# Design review: an antibody Fv against a HicA family toxin

The target is a HicA family toxin from Caldithrix sp. RBG_13_44_9, one of the small RNA-cutting proteins of bacterial toxin-antitoxin systems.

Target sequence: MSGRATIDLKVVRKKLRKLGFEEFKGAKHEKWKHPDGRIVMLSRGNQDVGPTLLKSICSQAIIDVHTFLKT

The surface under review joins helix residues K14, R17, K18 and L19 to the strand residues H34 and R38, the loop residues P35 and D36, and a second greasy patch at I62, I63 and T67. It is largely basic, with acidic spots at E22 and D36. The binder is an antibody Fv, numbered sequentially along each chain.

Starting heavy and light chains: VH: QVQLQESGGGLVQPRGSLKLSCAASGFDFSNSFMNWVRQAPGKGLEWVARINAKNQNYATYYADSVRDRFTISRDDSQSMLYLQMNNLKTEDTGIYYCVRLDPTGAFDYWGQGTTLTVSS VL: DIQLTQSPSSLAVSAGEKVTMNCKSSQNLSYNKYGINFLAWYRQKPGQSPKLLIYWASERYSGVPDRFTGSGSGTDFTLTISSVQAEDLAVYYCKQLGLRPTFGGGTKLEIK

The predicted pose of the binder on its target:
């Protein structure tokens, strides 16, 4: 269990798009907006998403981690 | 288990004011978007207001019919949602529901409602 | 604002019959190319608060019986009850899931 550390950021982006988020072009940071007003901020340039960052992304998306991973 | 309990409804004269409360329990309130939805007697449902979670800067949104008269607010330390209603009109009469926004964008939990009557 | 028009406004059927009701949106509710339709269905029994039945047009909420089926895409959506039961006496509402959500006017279902 301790050996499973990260998810590819490309996979995270795909899941966000499936949930209805779209990247907001031109922002200083990588920003994703949902039609219902939710905003997710991603760190610039990261390729891997660890457990702490994943929890932060899910908190911003207002979705539990289990549901996000199964999306 | 998720619970939402509204209170503070009553009979008010036109141009009066009233504050509704909603006590929340059984979920992470501070990370939830919360809403008020109303229903006039014998009529359909109308969304009234929304307040986002702390990580979304507590942003607020209002239906045009209540903008500048109603203020949605929250107290995360007490898990309370509020609706301050000023300059009330007879068309504001109805049942007011405290509602949680589900991660899917749907309203997954509704309180039992509290009734506002605006009448002379 | 996005307008939702429900039809019929009311209907009455016998227990065990199939019921179909419709919701039409003034705007496309599939906001991106990945196909999620941002529409939900609610049931409101007499004297009760609304309950979520269907989200994303076709996904059953936890605990909702499989006799309830949501379908449609874009601007045209359908809620089907395959075998109506007495407890299904209610008003049914569709709702779009945007920042400023709006509800349809409702379909009242009566059971003979």

Every structure and outcome here is computed, and none has been checked by experiment. The starting design has no trustworthy predicted placement on the target, so its contacts cannot be read. It is the first baseline.

## Light Y34W with light L97R

Y34 sits in CDR-L1 and L97 in CDR-L3; what either touches in the baseline is unknown. The mutant swaps one aromatic for a larger one and a greasy side chain for a charged one. Predicted affinity flag: down. The baseline stays. The mutant has no reliable placement either. Arginine may be unwelcome on a largely basic surface, but the two mutations are not separated.

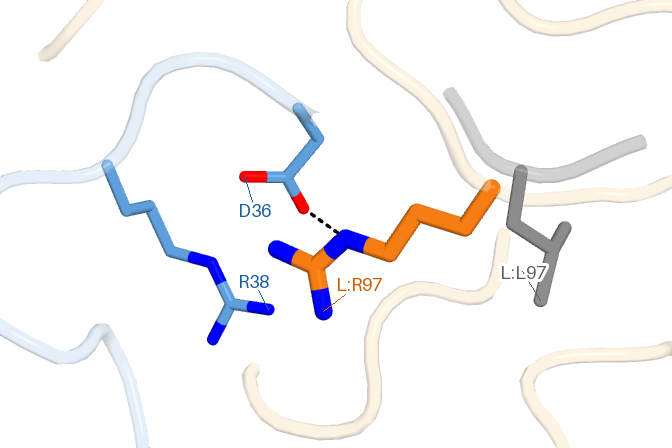
Light L97R, with the old side chain gray, the new one orange and target D36 and R38 blue. Dashes in these pictures mark polar contacts in a single prediction; a bond that most other predictions lack is treated as absent in the text.

## Light L99N

L99 is in CDR-L3, its contacts still unreadable. The mutation replaces a greasy side chain with a polar one of similar size. It renders the binder less sticky toward the target, by prediction, and the baseline stays. No dependable contacts emerge, but as a single mutation it suggests that this position prefers a greasy side chain.

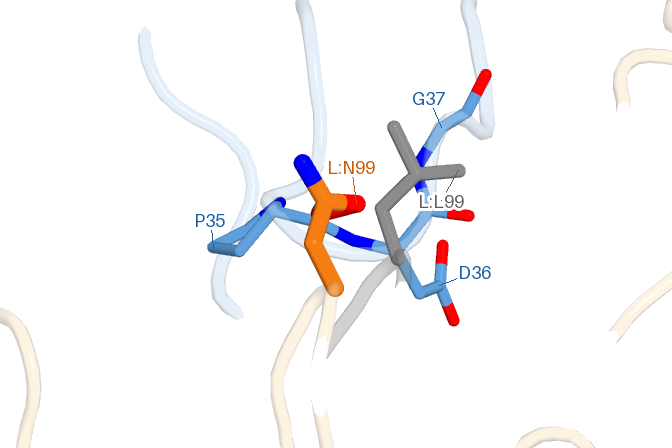
Light L99N near target P35, D36 and G37.

## Light F38L

F38, in CDR-L1, has no readable contacts in the baseline. Leucine keeps the grease and drops the ring. The binding outcome for F38L, against the baseline, is a predicted wash, so F38 stays. In the mutant's model, L38 rests against target P35. Greasy character probably matters more here than aromaticity.

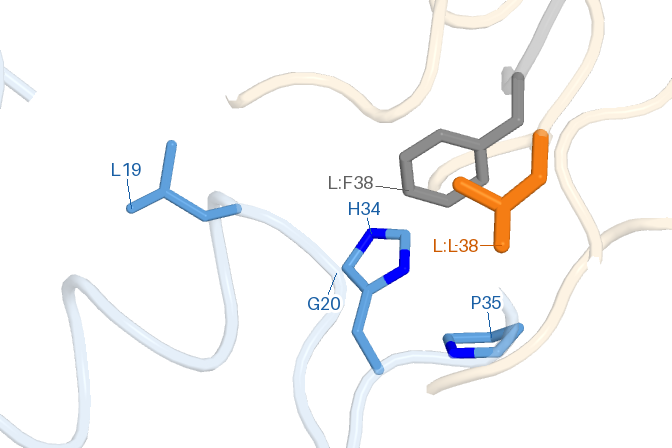
Light F38L near target L19, G20, H34 and P35.

## Heavy F33Y

F33 lies in CDR-H1, and its baseline role is also unresolved. The mutation adds a hydroxyl to the ring. Predicted affinity flag: flat. The baseline stays. The mutant's placement is no clearer; the likely reading is that the ring is what counts and the hydroxyl adds little.

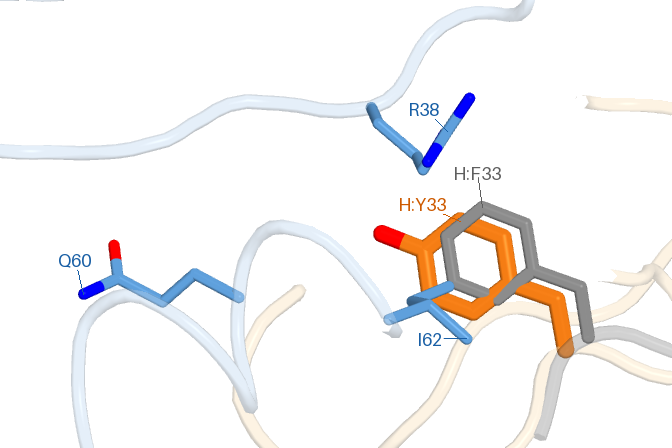
Heavy F33Y near target R38, Q60 and I62.

## Heavy L101F and G105R with light N32W and Y34F

The heavy mutations are in CDR-H3 and the light ones in CDR-L1; none of the old residues has a readable contact. The mutant adds bulk at three positions and removes a hydroxyl at Y34. The model makes this binder less sticky toward the target, and the baseline stays. With four mutations and no reliable placement, the contacts cannot say which one hurts.

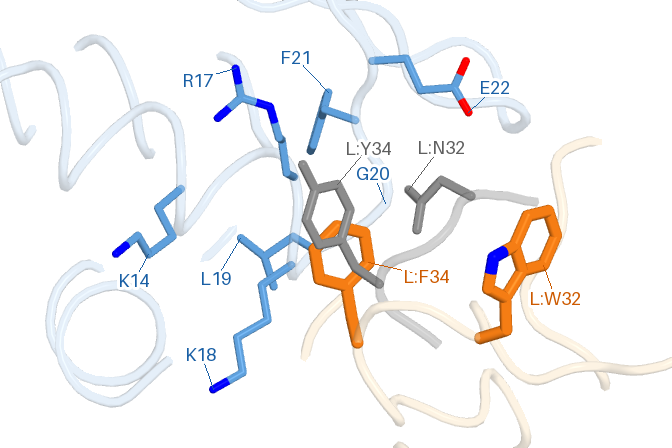
Light Y34F and N32W near target K14, R17, K18, L19, G20, F21 and E22.

## Heavy P103L with light N32F, Y34V and G98H

P103 is in CDR-H3, N32 and Y34 in CDR-L1, and G98 in CDR-L3. Their baseline contacts remain unknown. The binding outcome for this mutant, against the baseline, is a predicted loss, and the baseline stays. There is again no dependable placement, so the loss cannot be assigned to any one mutation.

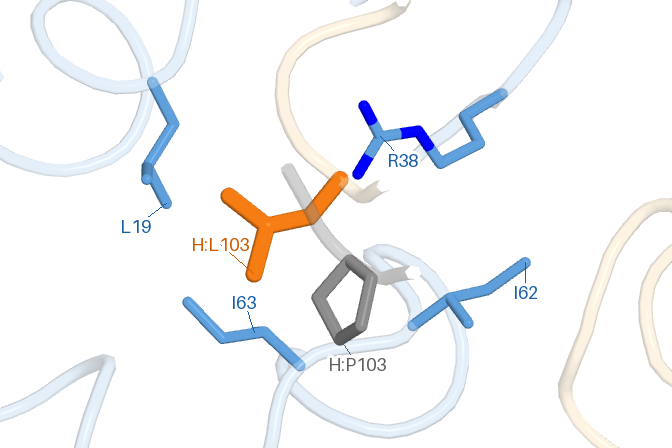
Heavy P103L near target L19, R38, I62 and I63.

## Light Y31F

Y31, in CDR-L1, has no readable baseline contact. Here the ring stays and the hydroxyl goes. Predicted affinity flag: flat. The baseline stays. The contacts are still unresolved, but the hydroxyl appears dispensable.

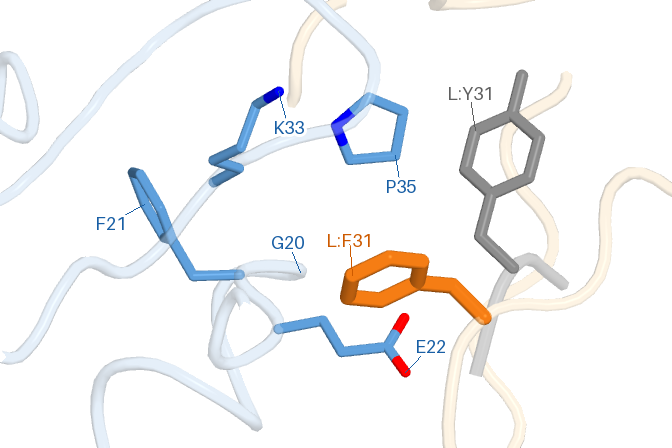
Light Y31F near target G20, F21, E22, K33 and P35.

## Heavy P103A with light G98Y

This mutant trims P103 in CDR-H3 and adds a large aromatic at G98 in CDR-L3, both without readable contacts beforehand. By prediction it is no more or less sticky toward the target, and the baseline stays. Contacts do appear: the backbone of A103 hydrogen-bonds to target R38 and its small side chain meets I63, while Y98 lies against P35. Alanine probably offers too little surface to exploit the greasy patch.

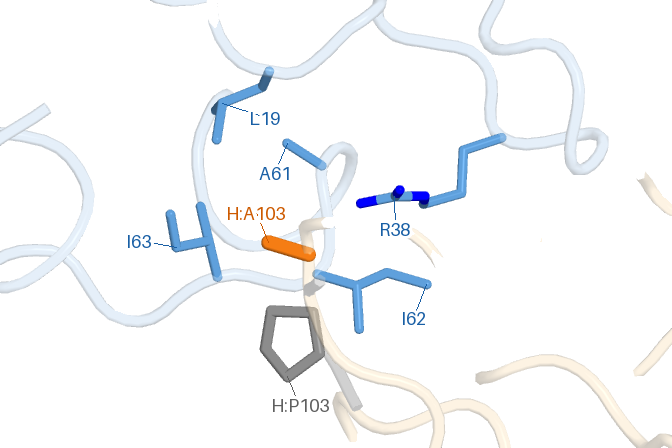
Heavy P103A near target L19, R38, A61, I62 and I63.

## Heavy Q56I with light Y31Q

Q56 is in CDR-H2 and Y31 in CDR-L1, neither with a readable contact. One mutation trades polar for greasy, the other aromatic for polar. The binding outcome for the pair, against the baseline, is a predicted loss, and the baseline stays. No reliable contacts form. Isoleucine's side chain cannot hydrogen-bond as glutamine's can, which may contribute, but the pair is not separated.

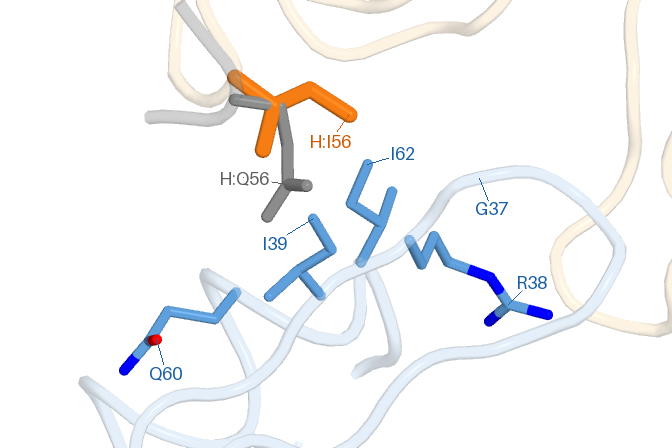
Heavy Q56I near target G37, R38, I39, Q60 and I62.

## Heavy P103Y

P103 returns alone, its contacts in the baseline still unknown. Tyrosine brings a large aromatic ring. Predicted affinity flag: up, by a large margin. The mutant becomes the baseline. Y103 now packs against target L19, I62, I63 and T67, and its backbone hydrogen-bonds to R38. A broad ring probably fills this greasy patch as the smaller side chains do not.

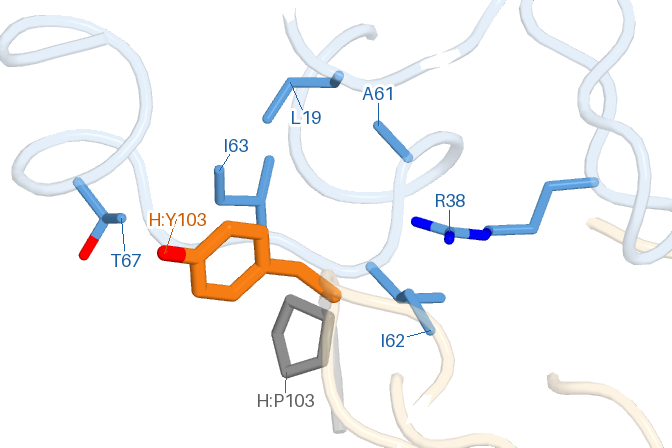
Heavy P103Y near target L19, R38, A61, I62, I63 and T67.

## Light N32G, I36L, L97G and G98L

The baseline's contacts can now be read. In CDR-L1, the N32 side chain hydrogen-bonds to the backbone of target R17 and rests on E22, and I36 packs on K18 and L19. In CDR-L3, L97 grazes D36, and G98 grazes P35 and D36. The mutant is predicted to be stickier toward the target, a plain gain, and all four mutations carry forward. G32 makes a backbone hydrogen bond to E22, L36 keeps L19, G97 still grazes D36, and L98 packs on P35. These contacts do not show which mutation brings the gain.

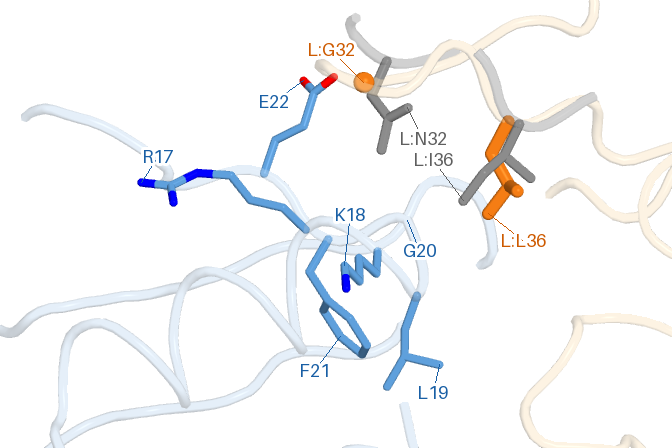
Light I36L and N32G near target R17, K18, L19, G20, F21 and E22.

## Heavy S32A

S32 in CDR-H1 has no lasting contact with the target. The mutation removes its hydroxyl. The binding outcome for S32A, against the baseline, is a predicted wash, and the baseline stays. A32 touches nothing either, and the heavy N55 side chain loses its hydrogen bond to the backbone of target S59. With no contact at position 32, there was probably little to lose.

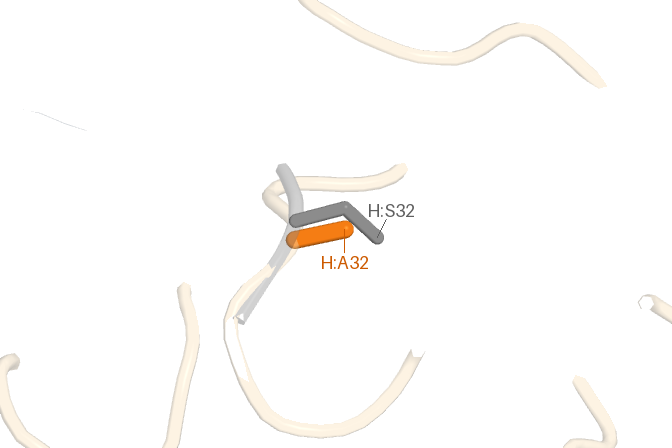
Heavy S32A, with no target residue close enough to be drawn.

## Light G32N with light L99R

G32 holds E22 through its backbone; L99 shares a backbone-to-backbone hydrogen bond with target P35 and packs on D36. Predicted affinity flag: down. The baseline stays. N32 regains side-chain hydrogen bonds, to the backbones of R17 and F21, and rests on E22, but R99 keeps no lasting contact. Arginine's size and polarity may suit the L99 site poorly, though G32N changes too.

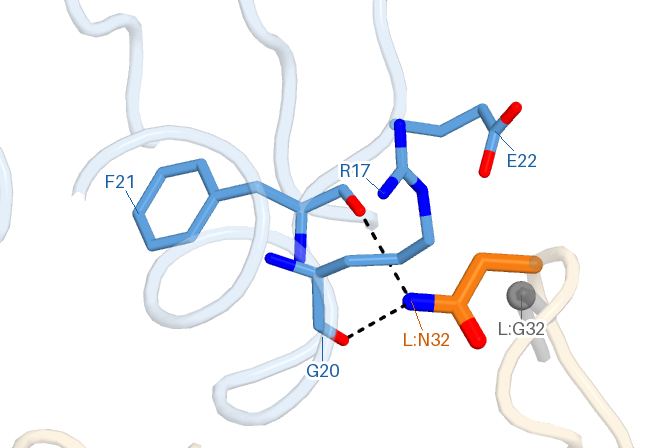
Light G32N near target R17, G20, F21 and E22.

## Heavy L101G and T104Y with light G32S and L99F

Heavy L101 packs on target I62 and T104 grazes R38; light G32 and L99 hold E22, P35 and D36 as before. The mutant is predicted to be far less sticky toward the target, and the baseline stays. The whole binder shifts. G101 and Y104 have no lasting contact, S32 only grazes R17, and F99 only grazes P35. Heavy R50 also loses its side-chain hydrogen bond to the backbone of D36. Glycine has no side chain to fill L101's place, one possible factor among four mutations.

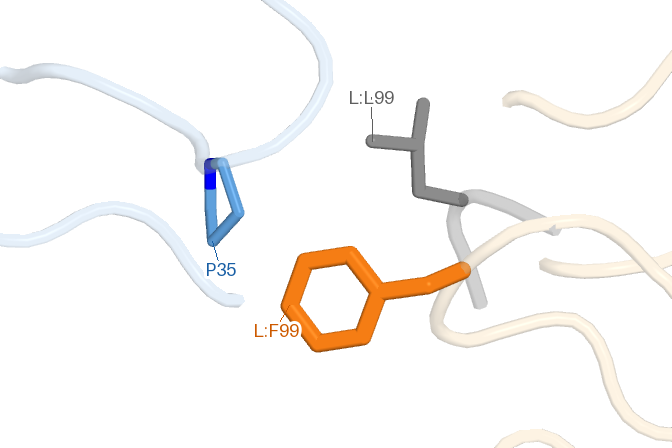
Light L99F near target P35, with the old binder laid onto the new pose.

## Light Y31L with light F38R

Both CDR-L1 residues are greasy contacts: Y31 packs on target P35, F38 on H34 and P35. The binding outcome for the pair, against the baseline, is a large predicted loss, and the baseline stays. L31 only grazes E22. R38 of the light chain hydrogen-bonds to the backbone of G20 and still meets P35, but no longer H34. Placing a charge where a greasy ring sat is a likely cost, though Y31L may share it.

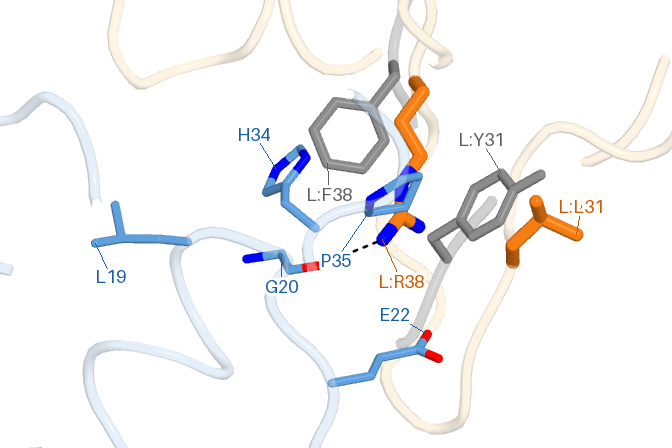
Light F38R and Y31L near target L19, G20, E22, H34 and P35.

## Heavy N52D with heavy G105S

N52 in CDR-H2 has no lasting target contact, and G105 in CDR-H3 only grazes D36 and R38. Predicted affinity flag: up, a plain gain. Both mutations carry forward. S105 hydrogen-bonds to target D36 and R38 and packs on D36, while D52 still touches nothing. Heavy N55 and Q56 lose hydrogen bonds to the backbones of S59 and Q60. Serine's small polar side chain probably suits this charged pair, but N52D is not ruled out as a contributor.

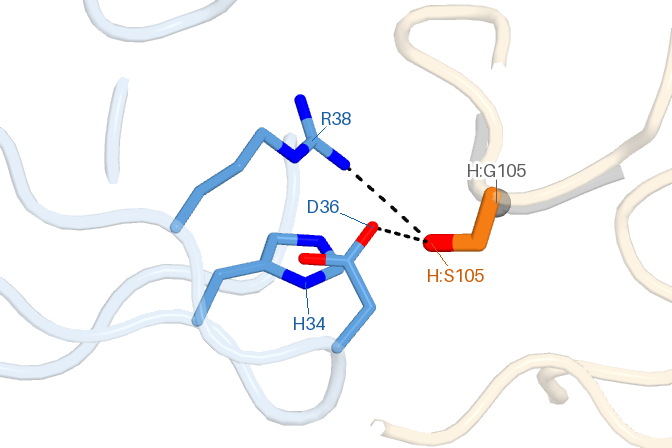
Heavy G105S near target H34, D36 and R38.

## Heavy N31H, N55H and S105K with light Y31N

In the baseline, heavy N31 grazes target S59 and I62, N55 packs on Q60, S105 holds D36 and R38, and light Y31 packs on P35. The mutant is predicted to be far less sticky toward the target, and the baseline stays. Its placement is no longer trustworthy, so no new contacts can be read. Lysine beside target R38 may bring like charges together, but three other mutations came with it.

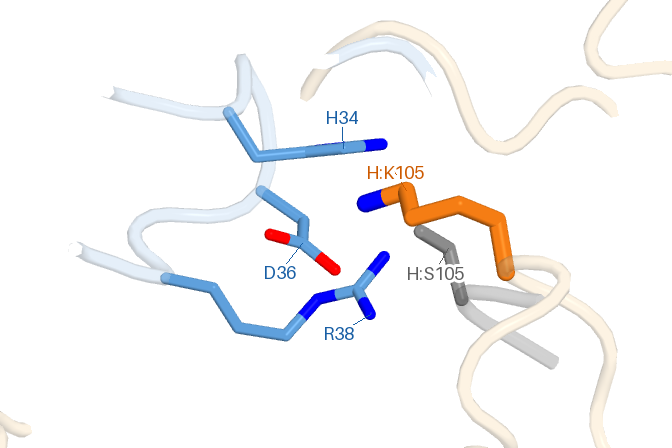
Heavy S105K near target H34, D36 and R38.

## Light L98G

L98, in CDR-L3, only grazes target P35 and D36 in this baseline. The mutation removes its whole side chain. The binding outcome for L98G, against the baseline, is a predicted wash, and L98 stays. G98 grazes the same two residues, so the side chain probably contributes little here.

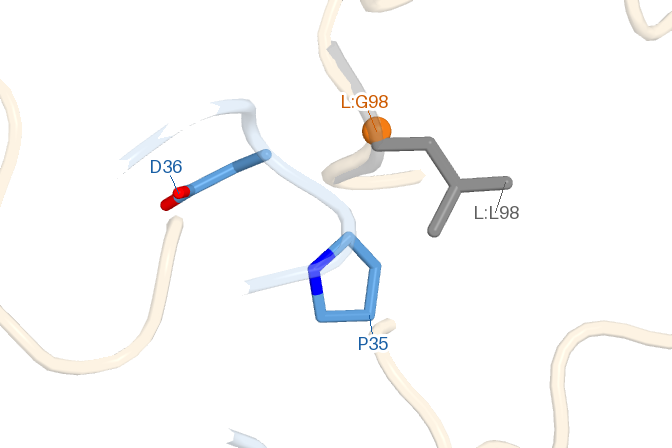
Light L98G near target P35 and D36.

## The design that stands, and what this target wants

The best design is the start plus heavy P103Y, N52D and G105S and light N32G, I36L, L97G and G98L. It is predicted to bind far better than the start, with a confident modelled interface.

Final heavy and light chains: VH: QVQLQESGGGLVQPRGSLKLSCAASGFDFSNSFMNWVRQAPGKGLEWVARIDAKNQNYATYYADSVRDRFTISRDDSQSMLYLQMNNLKTEDTGIYYCVRLDYTSAFDYWGQGTTLTVSS VL: DIQLTQSPSSLAVSAGEKVTMNCKSSQNLSYGKYGLNFLAWYRQKPGQSPKLLIYWASERYSGVPDRFTGSGSGTDFTLTISSVQAEDLAVYYCKQGLLRPTFGGGTKLEIK

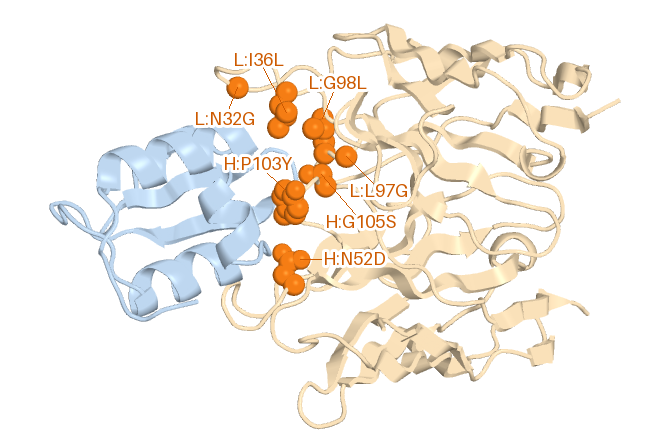
The whole final complex, target pale blue and binder pale orange, with the side chains that differ from the start as orange spheres.

The predictions favor a large aromatic at heavy 103, set against L19, I62, I63 and T67. This is the clearest lesson, because P103Y was tried alone; leucine and alanine brought no gain, though only in company. Beside it, heavy L101 packs on I62, and both mutants that changed it, to phenylalanine or glycine, lose.

Around P35 and D36, keep light L99: asparagine alone is predicted to weaken binding, and arginine and phenylalanine appear only in losing groups. Light 38 accepts phenylalanine or leucine, while arginine there came with a large loss. Light 31 works as tyrosine or phenylalanine; glutamine, leucine and asparagine appear only in losing mutants.

Heavy 105 seems to want something small and polar between D36 and R38. Arginine and lysine there both came with losses, so long positive side chains are best avoided, with the doubt that neither was tried alone. Heavy R50, N55 and Q56 add polar contacts worth keeping. Light Y34, on R17 and K18, has no successful replacement so far, and light L36 and W56 cover L19.

Heavy 32 and light 98 look tolerant, and are poor places to seek affinity.